Interviewer: The target is an endonuclease domain-containing protein from Subtercola, possibly just one domain of it: MLNVVESLPSALRDAVGCVPEEMAVVLVDSALNLAIGDLTLHDLRRKFAGQGEKYARVLDRSDGGSQSGLETLVRLRLRSHGIAVRTQVRHRGVGAVDLLVGDRLVIELDGREHHDNADGFVSDRRRDLVLFSGGIERLRLTYHHVMHQWPETERVILDFVRRRRHHWRSGDRPADHLFRHARPGGTI

The starting design is a 64-residue minibinder: DPLRKFFRALFRLLGFSEEEIEEALARFSASSRPDGFYENFSDAFIELIFKYRARRRRRRRRRR

A model of the two together, with the target as the first chain:
Amino acid sequence: MLNVVESLPSALRDAVGCVPEEMAVVLVDSALNLAIGDLTLHDLRRKFAGQGEKYARVLDRSDGGSQSGLETLVRLRLRSHGIAVRTQVRHRGVGAVDLLVGDRLVIELDGREHHDNADGFVSDRRRDLVLFSGGIERLRLTYHHVMHQWPETERVILDFVRRRRHHWRSGDRPADHLFRHARPGGTI
Amino acid sequence: DPLRKFFRALFRLLGFSEEEIEEALARFSASSRPDGFYENFSDAFIELIFKYRARRRRRRRRRR
């Protein structure tokens, strides 16, 4: 018996229909990012057309520039509290950062490659100094924090935000060139 | 099963062998807990994507 090989857009549509919305956004982000050149947001808008509000919300919340499922989860969860979160952001002195919360808090997620050599170690220390000297707070979250300890992790971030520590104080704002948007879906 | 179909479609496109795909899917099927269905799939999916991206980054030449 011959089995019909289902296309990625069709399979994704069906998968979105059977999982909670947060997971659906993870699936869409991952597909868009990993299948660059083979799947576009336009393809999904056509495939998902007429499927209902969940499908529209999933696409509206999707970001094909998301570099990991952890980035997607943290982005969605923080935005659900009304917190400003930017993705695909580069800092002039340190390069790409995973998430910028407000304009002062960088969240970096486990899954970034750590070098065993001295160059990797020195680079991490240099990034620490640059961010610190610029008044940028950095919070590193592991897979375990996001997947298995989220209530406590969330409480820590929300406490930081309640104290307005993710924004510059009036008059202390640095020049706008510290952060810029990286191009979505950078090709390799 | 829509999740299985999605994983197959995606990983075929990414160049995984049928053997690799079926091994990964067997892990998802073995975790059919009544109260943790989608969390089990989300954990496994996210973990697998991290492994693929680590492999892909090792193969690419780029500067940051």

Where do they meet?

Designer: The binder's first and third helices cover a largely hydrophobic patch that includes target L8, A15, V19, M23, L27 and L34, with the third also reaching N33 and Y143. The structures are computed rather than measured, so every effect on binding is a prediction.

Interviewer: Binder L3, in the first helix, rests on target V19. What does L3→Y do?

Designer: That variant is predicted to bind more weakly. Tyrosine also reaches target M23 and L27, but the binder shifts and its F6 leaves target A11 and A15. The ring may gain contacts at its neighbor's expense.

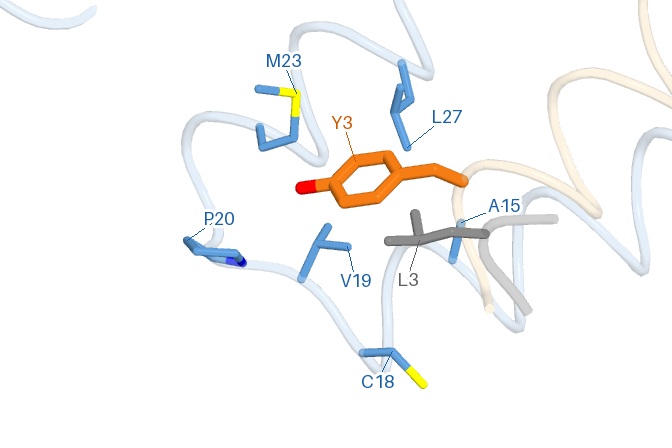
L3→Y near target V19, M23 and L27, with the old side chain gray, the new one orange and target residues blue. These views use one predicted model apiece and draw its polar contacts as dashes; the text counts only contacts that most of the models share.

Interviewer: What about P2→L, R12→Q, Y38→E and R53→K together?

Designer: Binder P2 touches target D14 and C18, loop residue Y38 touches target P20, R53 hydrogen-bonds to target N33, and R12 has no steady partner. Predicted affinity decreases sharply. No reliable binding arrangement emerges, so I cannot single out a cause.

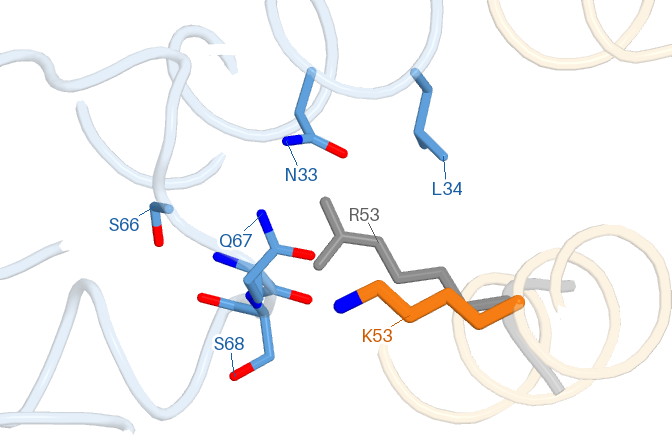
R53→K, with the variant overlaid on the earlier pose, near target N33, L34 and Q67.

Interviewer: In the third helix, binder D43 grazes target Y143, M147 and H148. And D43→E?

Designer: Predicted affinity is about the same. Glutamate only brushes target Y143, so lengthening the acid seems to add little.

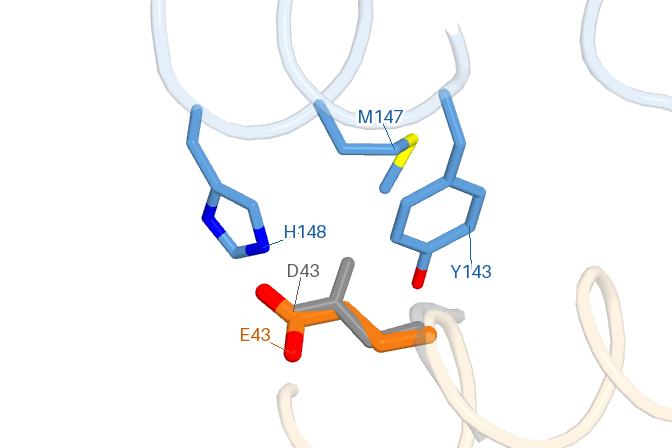
D43→E beside target Y143, M147 and H148.

Interviewer: How do F6→L, L13→N, R60→V and R64→W fare together?

Designer: Binder F6 sits among target L8, A11, L12, A15, L27 and A31, L13 meets target D38, and neither arginine makes lasting contact. The variant is predicted to bind more weakly. Leucine misses target L8 and A31, asparagine skims target A35, and the tail positions stay free. Losing the ring is a plausible cause, though it isn't isolated.

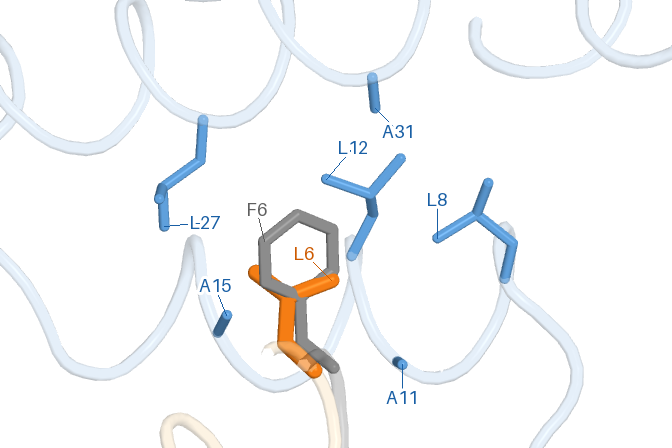
F6→L among target L8, A11, L12, A15, L27 and A31.

Interviewer: And K5→F, I49→N, R57→N and R62→N?

Designer: Binder K5 grazes target E6 and A11, I49 leans on target L34, and both arginines lack steady partners. Predicted binding hardly changes. The pose shifts, phenylalanine meets target A11, and binder N49 hydrogen-bonds to target S30, while some packing against target L8 disappears. Gains and losses may cancel.

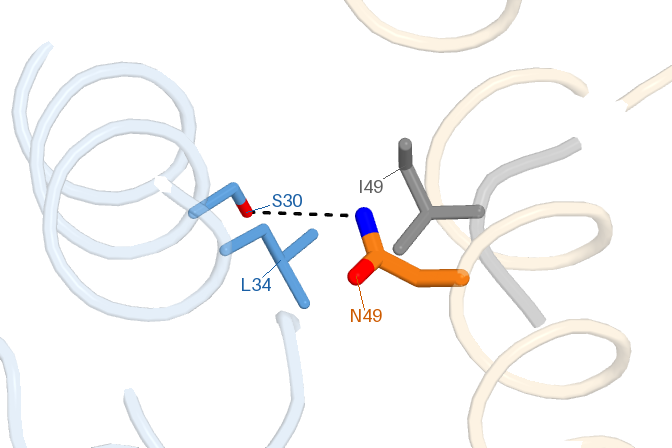
I49→N beside target S30 and L34.

Interviewer: Binder L10, in the first helix, touches target L8. What happens with L10→F?

Designer: Predicted affinity increases, and this variant replaces the start as the current lead. The binder resettles with the ring against target S30, A31, L34 and I36, probably covering that mostly nonpolar surface better.

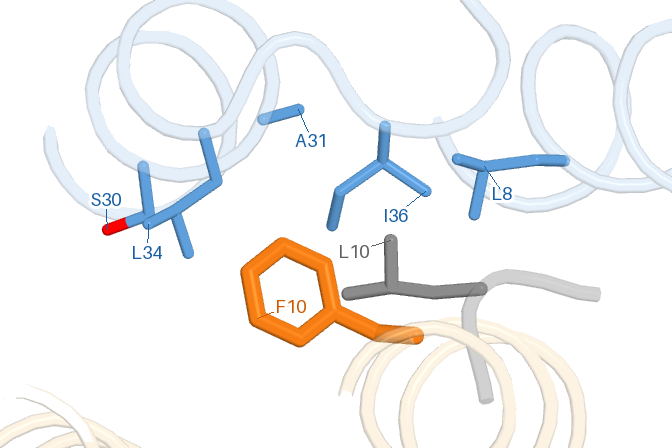
L10→F with target L8, S30, A31, L34 and I36.

Interviewer: In that lead, third-helix F50 lies against target L70, D110 and G111. What about F50→D?

Designer: Predicted affinity holds roughly level. Aspartate only skims target S68 and G111 through E113, and binder R53 loses a hydrogen bond to target Q67. The ring apparently contributes little, though the unchanged lead retains it.

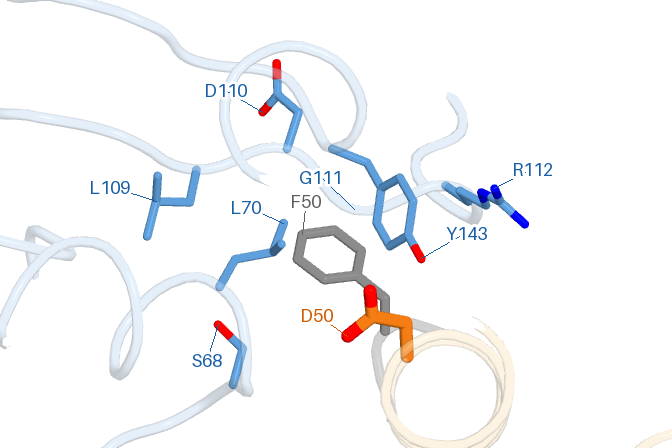
F50→D near target S68, L70, D110 and G111.

Interviewer: Binder I49 now just brushes target S30, Q67 and S68. Does I49→L matter?

Designer: It is predicted to bind about as tightly, and isn't kept. Leucine makes similarly light contact with target S30, L34 and G69, suggesting a tolerant position.

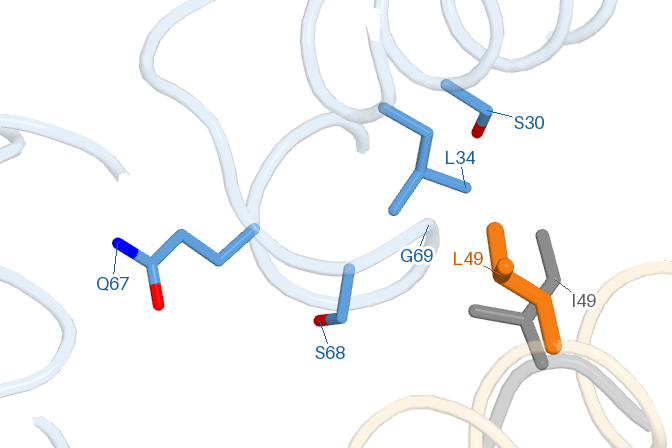
I49→L near target S30, L34, Q67, S68 and G69.

Interviewer: Binder F10 covers target S30, A31, L34 and I36. What does F10→W do?

Designer: The variant is predicted to bind much more weakly. Tryptophan keeps those partners and adds target L8, but binder L13 leaves target V4, and binder Y38 loses a hydrogen bond to the target C18 backbone. The bulkier ring may disturb the fit elsewhere.

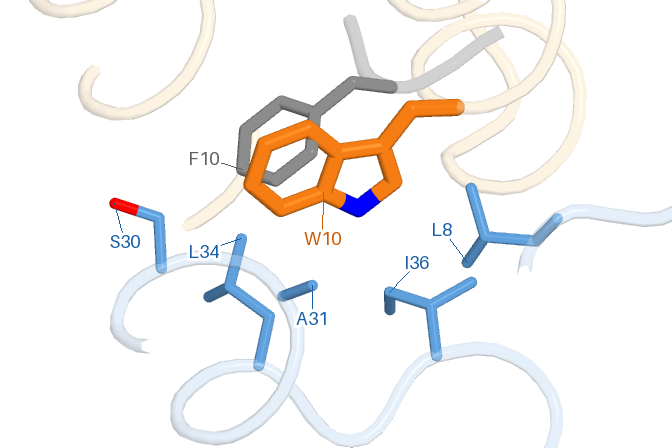
F10→W among target L8, S30, A31, L34 and I36.

Interviewer: And F45→W, where the third helix meets target M23, V26, L27 and S30?

Designer: This one is predicted to bind more tightly, so W45 joins F10 in the current lead. Tryptophan rests against target L27 and S30 and hydrogen-bonds to that serine. Its ring NH, which phenylalanine lacks, may explain the gain.

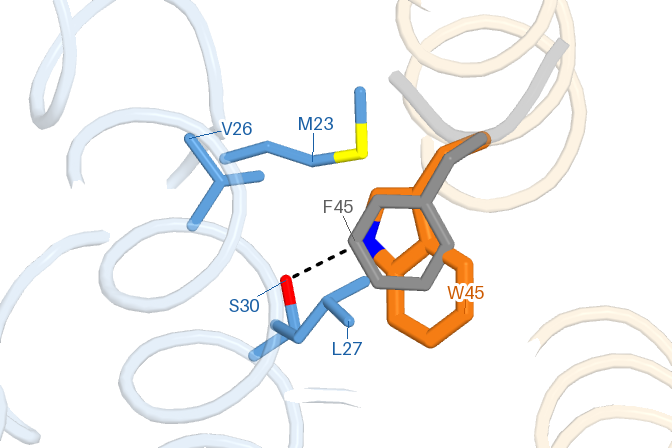
F45→W against target M23, V26, L27 and S30.

Interviewer: Binder Y38 touches target V19 and P20 and bonds to the C18 backbone. What about Y38→F?

Designer: Predicted affinity decreases. The packing survives but the hydrogen bond goes, suggesting that a ring here benefits from its hydroxyl.

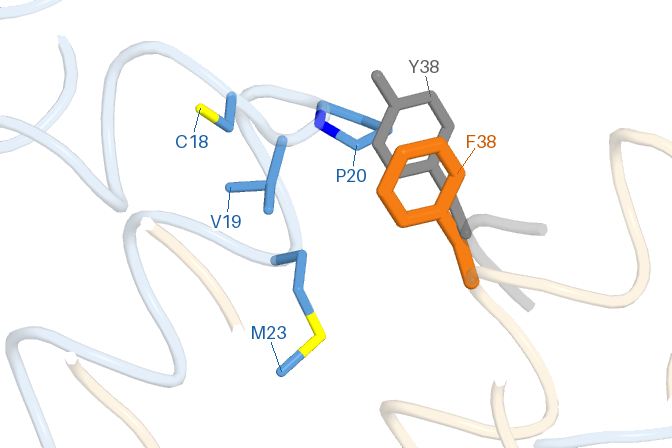
Y38→F beside target C18, V19 and P20.

Interviewer: Third-helix I46 contacts target G69, L70, Y143 and M147. How does I46→V fare?

Designer: There is a large decrease in predicted affinity. Valine retains only target Y143, and binder F50 loses target S68 and L70. Valine is probably too short to fill this recess.

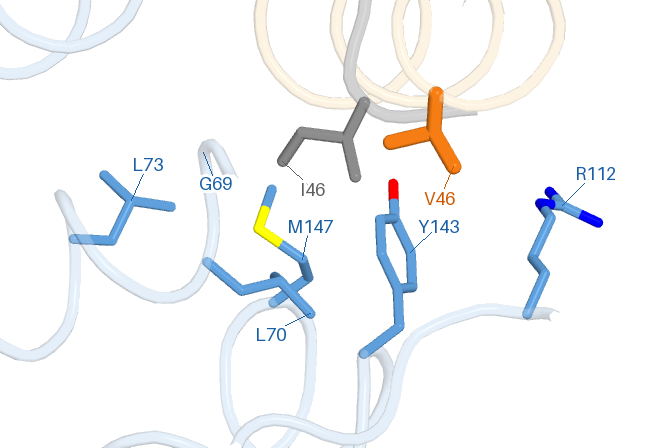
I46→V among target G69, L70, Y143 and M147.

Interviewer: Farther along, binder R53 hydrogen-bonds to target N33 and the Q67 backbone. What follows from R53→T?

Designer: The design is predicted to bind far more weakly. Threonine keeps the bond to target Q67 but loses N33, and the binder shifts, its first helix letting go of target I36. Arginine's long reach may hold the pose by bridging both partners.

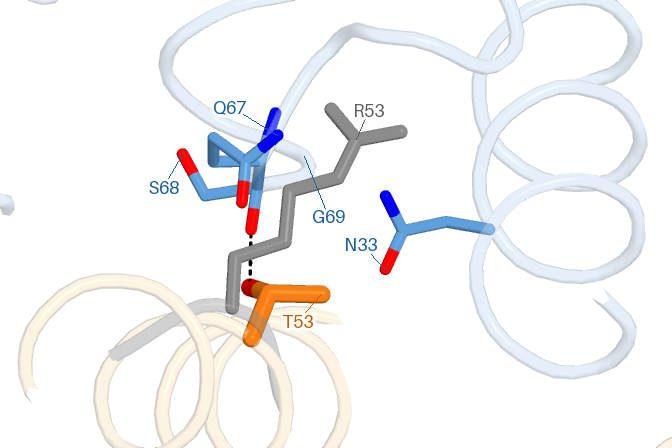
R53→T, with the old binder overlaid on the new pose, near target N33 and Q67.

Interviewer: What about combining L3→K, F6→N, L14→V and F41→W?

Designer: Binder L3 touches target V19, F6 the target patch around L12, L14 target L34 and I36, and F41 target M23 and L27. Predicted affinity decreases steeply, and the binder cannot be placed with confidence. Polar groups on a hydrophobic face are a likely problem, but any of these mutations could contribute.

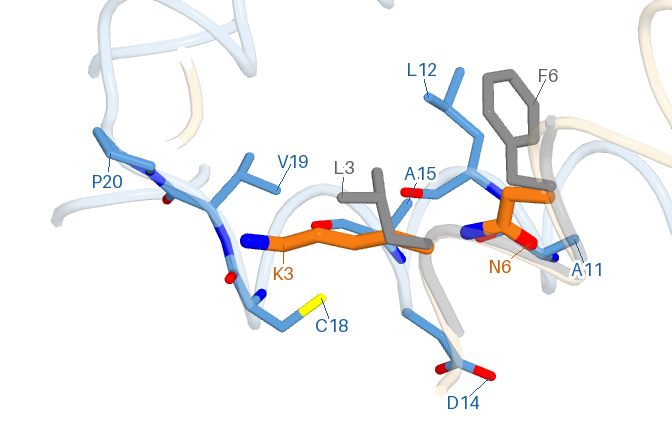
F6→N and L3→K, with the variant overlaid on the earlier pose, near target L12, A15 and V19.

Interviewer: And combining K5→R, F10→T, Y38→D and I46→M?

Designer: Binder K5 has no steady partner, F10 covers the target patch from S30 to I36, Y38 holds target C18 through P20, and I46 occupies the recess by target Y143. The variant is predicted to bind more tightly, and all four mutations enter the current lead.

Arginine forms salt bridges with target E6 and D14, and methionine spans target V26, G69, Y143 and M147. Threonine keeps only target I36, and aspartate has no lasting contact, but binder F37 takes over target V19 and P20. Binder W45 loses its hydrogen bond. The new charge pairs and repacking may outweigh the losses, though no single mutation can take the credit.

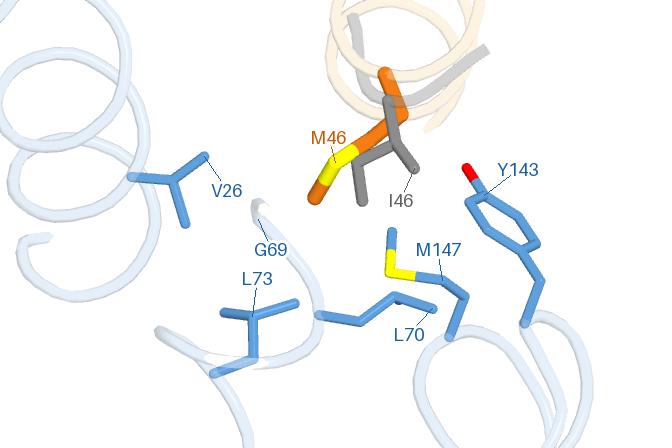
I46→M among target V26, G69, L70, Y143 and M147.

Interviewer: First-helix L14 now rests on target I36. What does L14→F do?

Designer: Predicted affinity decreases greatly. The ring meets target L34 instead, the pose moves, and binder T10 and L13 also lose target I36. There may be too little room for it in the previous arrangement.

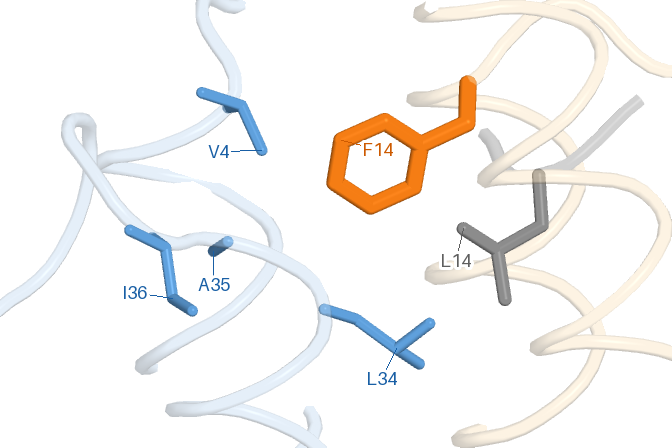
L14→F near target L34, A35 and I36.

Interviewer: Binder D43 now touches and hydrogen-bonds to target Y143. What about D43→L?

Designer: That variant is predicted to bind much more weakly. Leucine still touches the tyrosine but cannot bond to it, and binder R5 loses its salt bridge to target D14, although W45 regains its bond to target S30. A hydrogen-bond acceptor probably suits this position better.

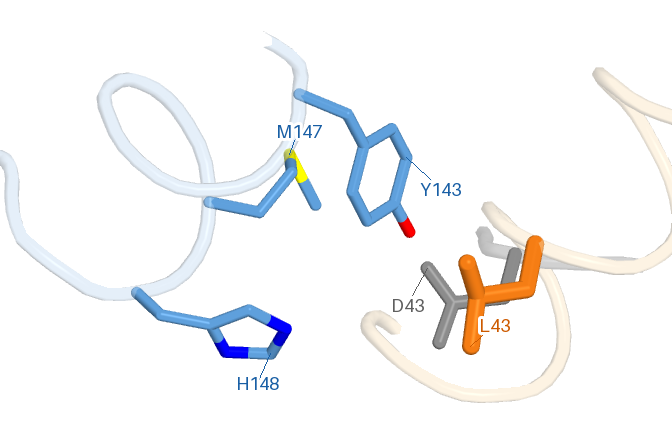
D43→L beside target Y143, M147 and H148.

Interviewer: Which design comes out best overall?

Designer: The one carrying K5→R, L10→T (by way of phenylalanine), Y38→D, F45→W and I46→M. It is predicted to bind far more tightly than the start, with a confidently modeled interface: DPLRRFFRATFRLLGFSEEEIEEALARFSASSRPDGFDENFSDAWMELIFKYRARRRRRRRRRR

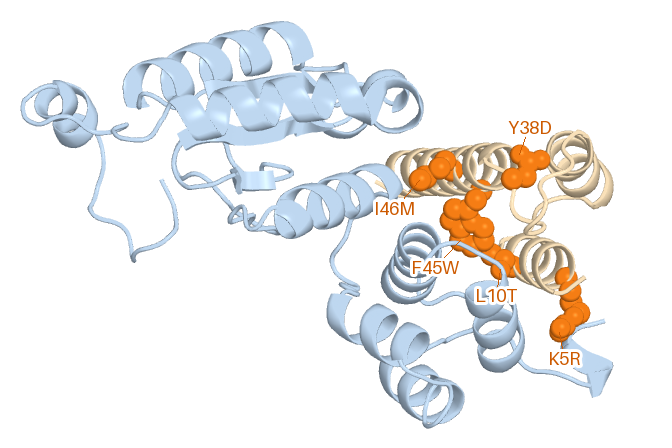
The final complex, with the target pale blue, the binder pale orange and side chains that differ from the start as orange spheres.

Interviewer: So what does this target want from a binder?

Designer: The predictions favor a closely fitted hydrophobic core. On the binder's first helix, that means L3 against target V19, the F6 ring among target L8, L12 and L27, and L14 against target I36. On the third, it means W45 over target L27 and S30, and isoleucine or methionine at 46 reaching target Y143 and M147.

Around that core they favor polar anchors: binder R53 for target N33, an acid at 43 for target Y143, and possibly R5 for target E6 and D14. Binder positions 49 and 50 look tolerant, while 10 and 38 seem to depend on context, since their useful rings can go when other positions change too.

They argue against extra bulk on the binder's first helix, as in Y3, W10 or F14, against shortening 46 to valine, and against removing the hydrogen bonds at 43 and 53.